# Minibinder designs against an HxlR family transcriptional regulator from Actinomycetes

Target sequence: MLAWLPDGRPADVYSAPCPSRQVLDRIADKWTALIVGCLSTGTKRYSELRAAIDGVSEKMLTQTLRGLERDGLVTRTVHPTVPPKVEYTLTSLGQTITAPLAVIRDWAELHINEINDARTRYDAGV

Starting binder: MSRLSPEELERRVEALGRRLRELRDGASKEEREDVDDEYDYVTDQLYFEGHDEAADAFVRAYRAV

The predicted pose of the binder on its target:
Amino acid sequence: MLAWLPDGRPADVYSAPCPSRQVLDRIADKWTALIVGCLSTGTKRYSELRAAIDGVSEKMLTQTLRGLERDGLVTRTVHPTVPPKVEYTLTSLGQTITAPLAVIRDWAELHINEINDARTRYDAGV
Amino acid sequence: MSRLSPEELERRVEALGRRLRELRDGASKEEREDVDDEYDYVTDQLYFEGHDEAADAFVRAYRAV
């Protein structure tokens, strides 16, 4: 079943102006895959996300989370404690991408040695 | 009153970052959690609102290396 755009054309990721391509860019982002993986088990504090995702900067983490909230995939909640605490939760729509992204992360881990072998051959000119 | 200019916002959060670093460096283990929470909140809020230069200045001041 195809999704239809407001102008009556079907969604098509191979059409450059189609909004579905921007969605594809979002979910192809490595930080999106890692963040969604962390959130798949429930609401997390900002500090928990930072600690779980080795190498992510505060800038990258929040900018990625802002994009996910703008796309309706996460909800940002500020609890009015002293100091305030920020939490992130997957929306119902956000939950629908946890399995696809998990498969992509698993694929990367499963095939890393084969990929590294291919890189070595390429770099050696064979 | 008036909204802060980007430069004024940056100066203010840079000063806050230095202040939080000083508090962090003098904090007990229990007090450190509150400073970490404040750092996380300010950082997240600044980037979330699109104040990237101010947020960068805040983070640099807090980390100070």

All structures and binding outcomes here are model predictions, not measurements.

## 1. E33F+Y47R

Both positions lie in binder helix 2. E33 only grazes target R45, while Y47 rests against target E58, K59 and T62 and forms a backbone hydrogen bond with target R66.

The pair is predicted to be strongly deleterious, and the model cannot place the binder reliably. Losing the well-embedded aromatic ring at 47 is the likelier cause, especially as arginine brings positive charge toward target K59 and R66. The starting sequence remains the working design.

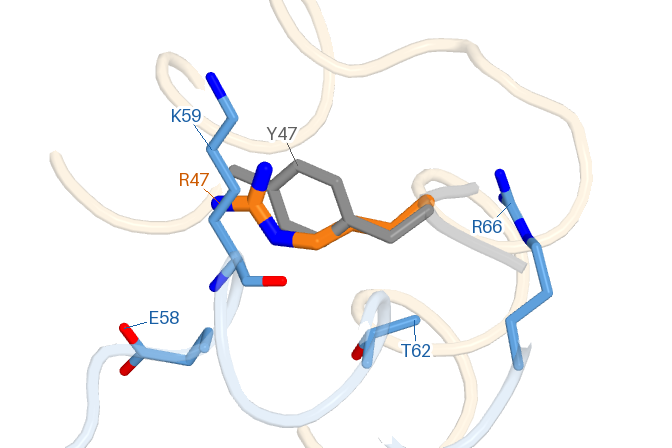
Y47R with target E58, K59, T62 and R66, showing the old side chain in gray, the new one in orange and target residues in blue. Only one of the repeated predictions is pictured each time, with dashes for its possible hydrogen bonds; the text follows the consensus of the predictions, so the two can differ.

## 2. Y39F

Binder Y39, in helix 2, lies against target E58 and hydrogen-bonds to it.

By the model, this design is less likely to bind, and it is dropped. F39 still touches E58 but makes no hydrogen bond. Only the hydroxyl has been removed, so that bond probably matters.

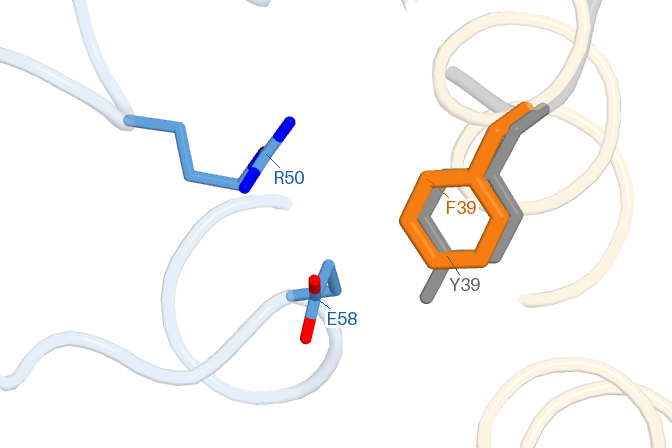
Y39F with target R50 and E58.

## 3. T43M+D44S

In binder helix 2, T43 touches target E58. Its neighbor D44 sits against target Y46, hydrogen-bonds to target T62 and Y88, and forms a salt bridge with target R76.

This design is far less likely to bind, by the model, and is set aside. Its placement is uncertain. Serine may be too short to link those polar partners, or methionine too bulky for position 43.

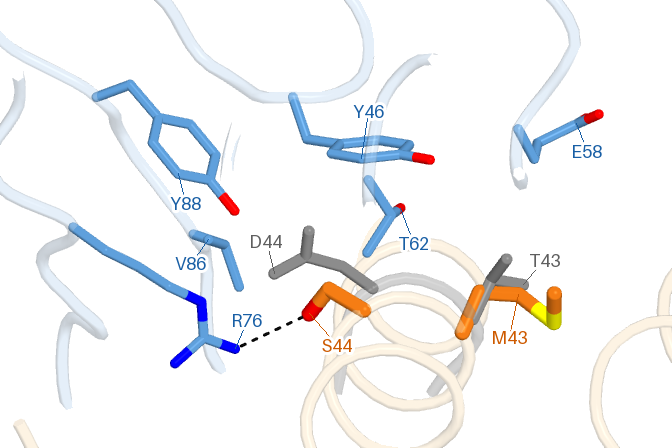
D44S and T43M with target Y46, E58, T62, R76, V86 and Y88.

## 4. F48L

Binder F48, in helix 2, nestles among target T62, R66, E69 and R76, and makes a backbone hydrogen bond with R66.

The substitution is predicted to be strongly deleterious, leaving no dependable model of the complex, so F48 stays. Leucine is hydrophobic too, which suggests that the site prefers a broad, flat ring to lie against its long arginine side chains.

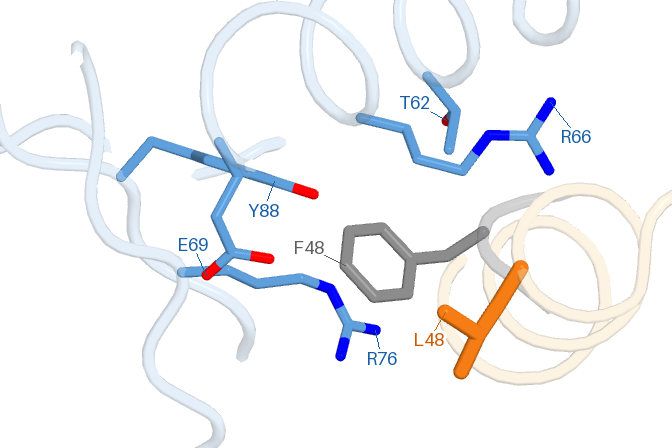
F48L, overlaid on the working design's pose, with target T62, R66, E69, R76 and Y88.

## 5. D44E+F48M

This design lengthens binder D44, which links target T62, R76 and Y88, and replaces the F48 ring beside target R66 with a flexible chain.

The predicted effect is deleterious, and neither substitution is kept. E44 retains its bonds to target R76 and Y88 but loses the hydrogen bond to T62, while M48 keeps only the backbone bond to R66.

Elsewhere, binder D52 gains a salt bridge to target K59 as binder D56 loses one. The binder's T43 and D52 also release target E58 and Q63, respectively. Either substitution could be unsettling the fit.

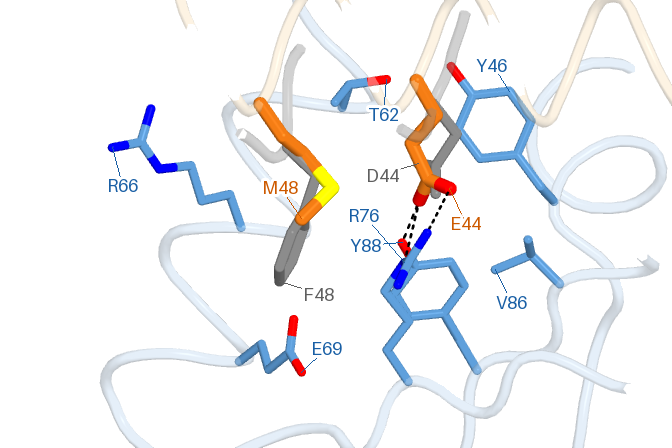
D44E and F48M with target Y46, T62, R66, E69, R76, V86 and Y88.

## 6. Y47L+D52L

Binder Y47 covers target E58, K59 and T62. From helix 3, binder D52 leans on the same K59 and hydrogen-bonds to target Q63.

The model rates this design much less likely to bind and finds no trustworthy arrangement for it. Leucine offers neither tyrosine's broad face nor aspartate's hydrogen bonding, so both changes may suit this polar surface poorly. The working design is unchanged.

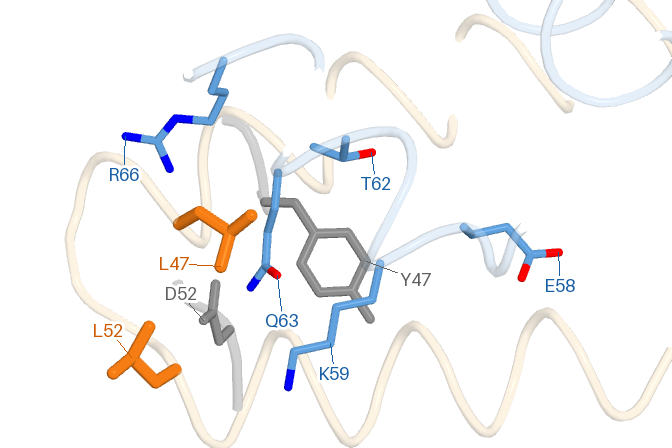
Y47L and D52L with target E58, K59, T62, Q63 and R66.

## 7. E33S+D56W

Binder E33 has only a glancing contact with target R45, whereas D56, in binder helix 3, forms a salt bridge with target K59.

Together the substitutions are predicted to be highly deleterious, and they are discarded. The binder has no clear placement. Trading the lysine's acidic partner for bulky tryptophan is a plausible cause, though E33S may contribute.

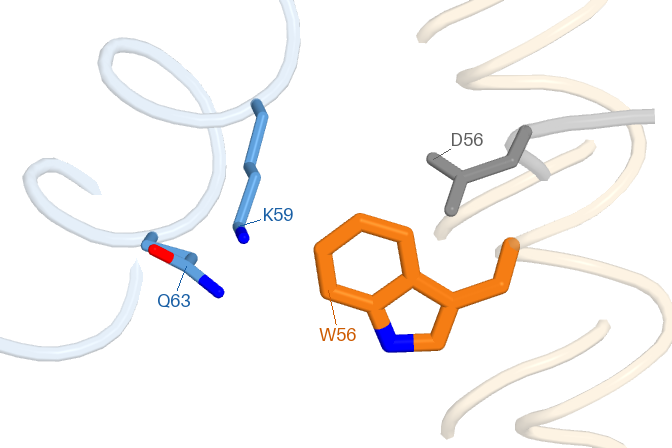
D56W with target K59 and Q63.

## 8. E33F+D34E

These neighbors in binder helix 2 face target loops: E33 brushes R45, and D34 rests on P83.

This design is less likely to bind, by the model, and is not retained. F33 finds no lasting partner and E34 only skims target P83, suggesting a looser hold on that loop. E33F appears here with a milder penalty than in design 1, which hints that Y47R does much of the harm there.

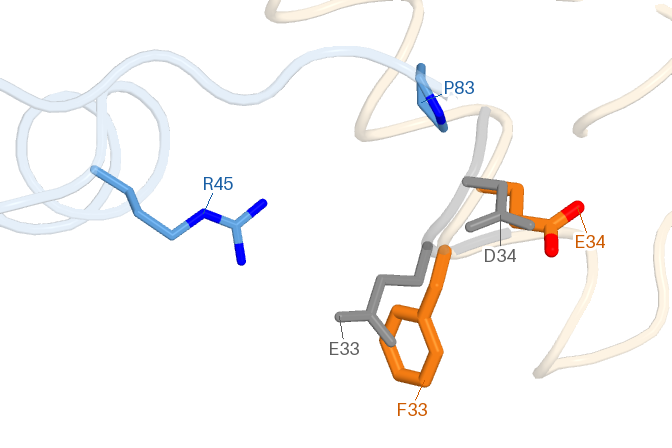
D34E and E33F with target R45 and P83.

## 9. Y39N

Binder Y39 meets target E58 through both close contact and a hydrogen bond. Asparagine is polar but much shorter.

A strongly deleterious effect is predicted, with no reliable binding geometry, and Y39 stays. Since Y39F costs less, the ring probably matters in itself, providing contact surface and holding the hydroxyl within reach of E58.

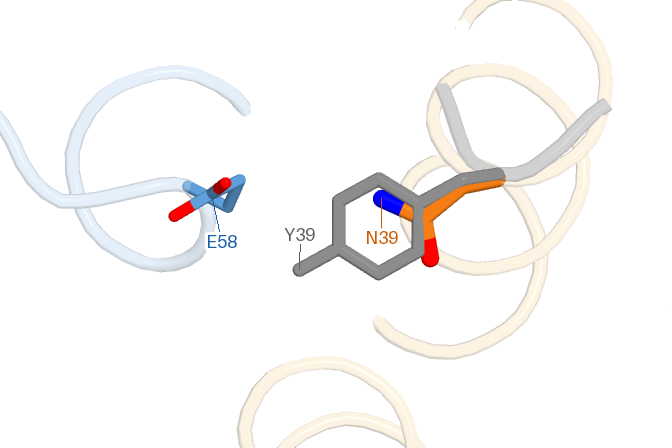
Y39N with target E58.

## 10. F48Y

This substitution adds a hydroxyl to the binder ring that sits among target T62, R66, E69 and R76.

It is predicted to be beneficial and enters the working design. Y48 no longer touches target T62, but keeps the other contacts and gains a hydrogen bond to target E69. Binder D40 also comes against target S47. Tyrosine likely succeeds by preserving the flat face that leucine and methionine lack while giving the glutamate a donor.

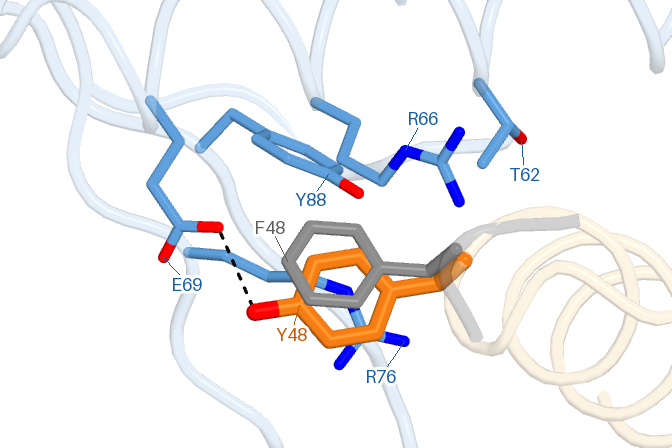
F48Y with target T62, R66, E69, R76 and Y88.

## 11. Y48R+D56R

Binder Y48 lies against target R66 and R76 and hydrogen-bonds to target E69. Binder D56 pairs with target K59.

By the model, the design is far less likely to bind, so both residues stay. No convincing complex emerges. Each new arginine would face positive target side chains, making repulsion a reasonable explanation, along with the lost ring and salt bridge.

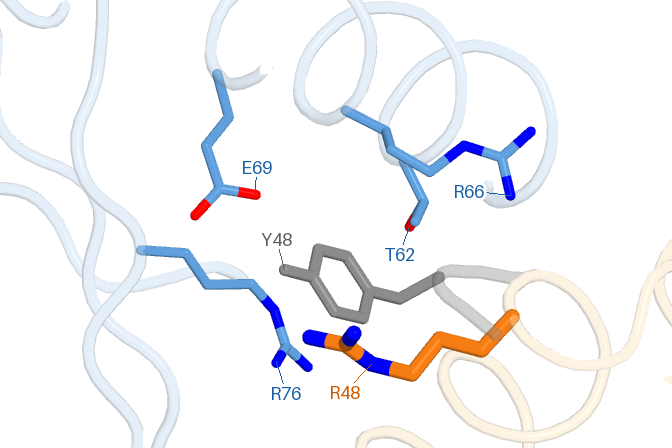
Y48R, overlaid on the working design's pose, with target T62, R66, E69 and R76.

## 12. Q45Y

Binder Q45, in helix 2, hydrogen-bonds to R76 on a target strand.

The substitution is predicted to be deleterious and is left out. Y45 makes only faint contact with R76 and no hydrogen bond. Glutamine's flexible amide seems better able to meet the arginine than a rigid ring.

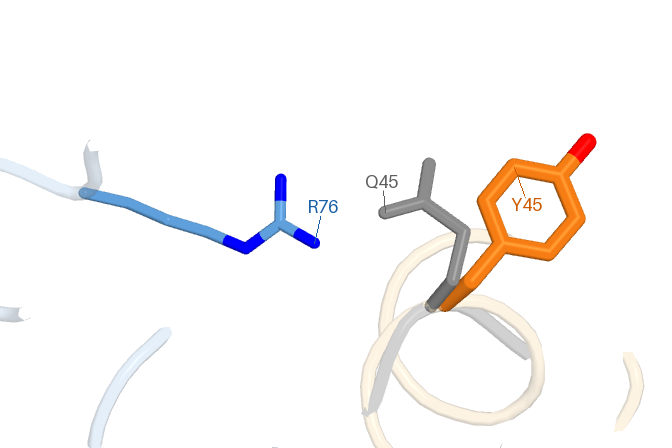
Q45Y with target R76.

## 13. T43A+R63K

Binder T43 touches target E58. R63, in binder helix 3, forms a salt bridge with that glutamate but also sits near the like-charged target R50.

This design is more likely to bind, by the model, and becomes the working design. A43 still touches E58, and K63 keeps the salt bridge without the close approach to R50. Relief of repulsion is a plausible reason, although the smaller residue at 43 may also help.

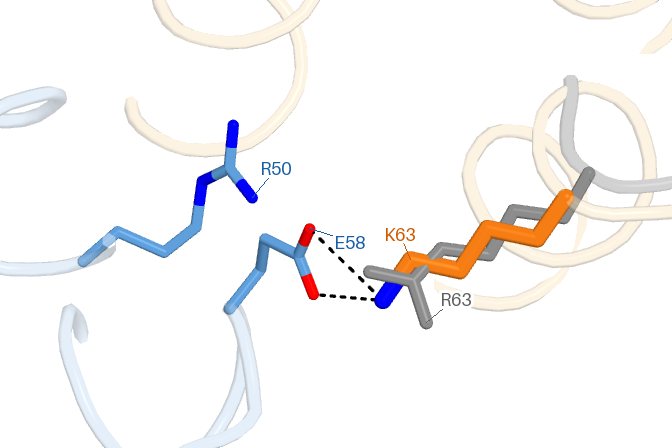
R63K with target R50 and E58.

## 14. Y41K+Y47L

Both substitutions remove rings from binder helix 2. Y41 rests on target P84 and V86, and Y47 on target E58, K59 and T62.

The pair is predicted to be severely deleterious and is rejected, with the binder's position unresolved. Lysine seems a poor match for the nonpolar proline and valine. Every design replacing Y47 fares very badly, though each also carries another substitution.

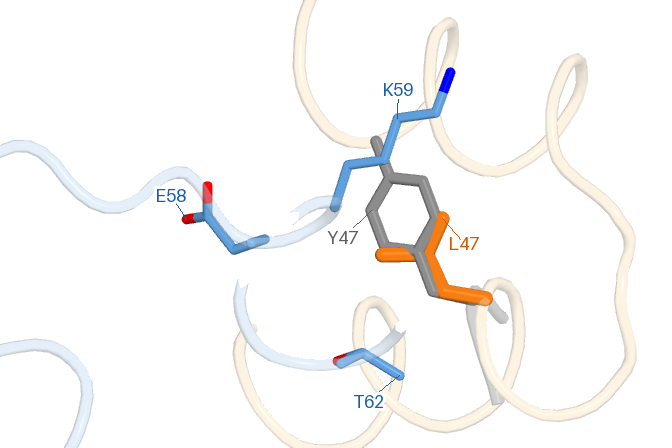
Y47L with target E58, K59 and T62.

## 15. D25R+E38W

D25, in binder helix 1, has no stable contact with the target. E38, in binder helix 2, lies against P83 in a target loop.

The model predicts a beneficial effect, and both substitutions join the working design. W38 spreads across target P83 and P84, while R25 still has no steady target partner. Aromatic rings stack well on proline, so tryptophan is the likelier source of the gain, but an indirect effect of R25 cannot be excluded.

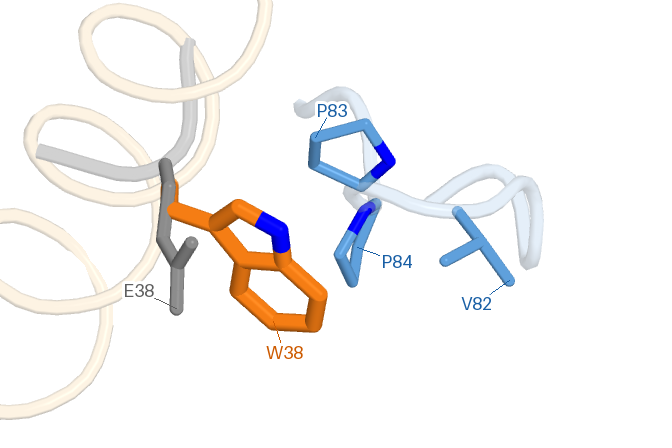
E38W with target V82, P83 and P84.

## 16. D52Q+K63L

Both substitutions remove charges from binder helix 3. D52 touches target K59 and hydrogen-bonds to target Q63, while K63 pairs with target E58.

The result is less likely to bind, by the model, and is not carried forward. Q52 preserves the aspartate's contacts, but L63 disengages from the target, and binder D56 loses its salt bridge to target K59. Weaker charge pairing along this helix probably explains the decline.

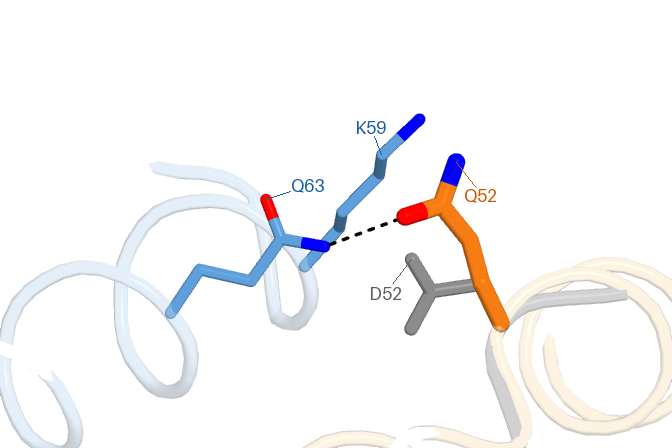
D52Q with target K59 and Q63.

## 17. D44N

Binder D44 touches target Y46, hydrogen-bonds to target T62 and Y88, and pairs with target R76. Asparagine has a similar shape without the charge.

The substitution is predicted to be neutral, and the working design keeps D44. N44 touches target Y46 and V86 and hydrogen-bonds to R76 and Y88. The bond to T62 disappears, and binder Y48 sits less snugly against target E69. Size and hydrogen bonding may therefore matter more here than charge.

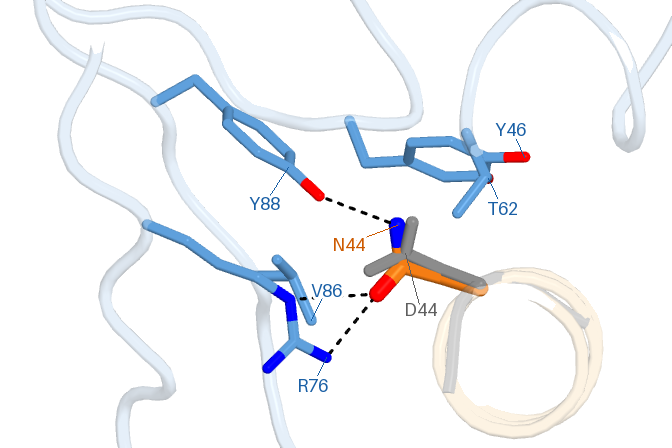
D44N with target Y46, T62, R76, V86 and Y88.

## What the predictions favor

The best overall is design 15, which carries D25R+E38W+T43A+F48Y+R63K. By the model, it is far more likely to bind than the starting design, and its interface is predicted with confidence.

Final binder: MSRLSPEELERRVEALGRRLRELRRGASKEEREDVDDWYDYVADQLYYEGHDEAADAFVRAYKAV

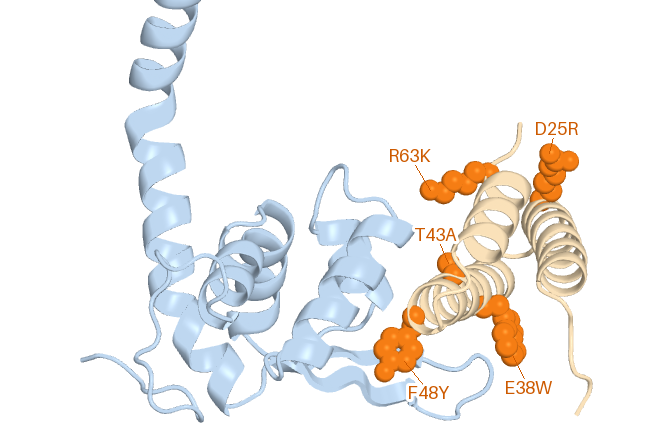
The whole final complex, with the target in pale blue, the binder in pale orange and side chains that differ from the start as orange spheres.

Binder helix 2 carries most of the interface, and the predictions favor aromatic residues along it. Single substitutions support tyrosine at 39 and 48, where each ring presents a hydroxyl to a target glutamate, E58 and E69 respectively. Paired substitutions suggest keeping Y47 against target E58, K59 and T62, and W38 and Y41 over the nonpolar patch of target P83, P84 and V86.

Between the rings, the model favors aspartate or asparagine at binder position 44, facing target R76 and Y88, and glutamine over tyrosine at 45. Alanine suffices at 43. Binder D37 and D40 form salt bridges with target R45 and R50, though neither is varied here. In binder helix 3, the favored set is a polar residue at 52 for target Q63, an acid at 56 for target K59, and lysine at 63 for target E58.

The predictions argue against replacing the interface tyrosines with non-aromatic residues, placing positive charge near target R50, K59, R66 or R76, and trading hydrogen bonds or salt bridges for hydrophobic bulk.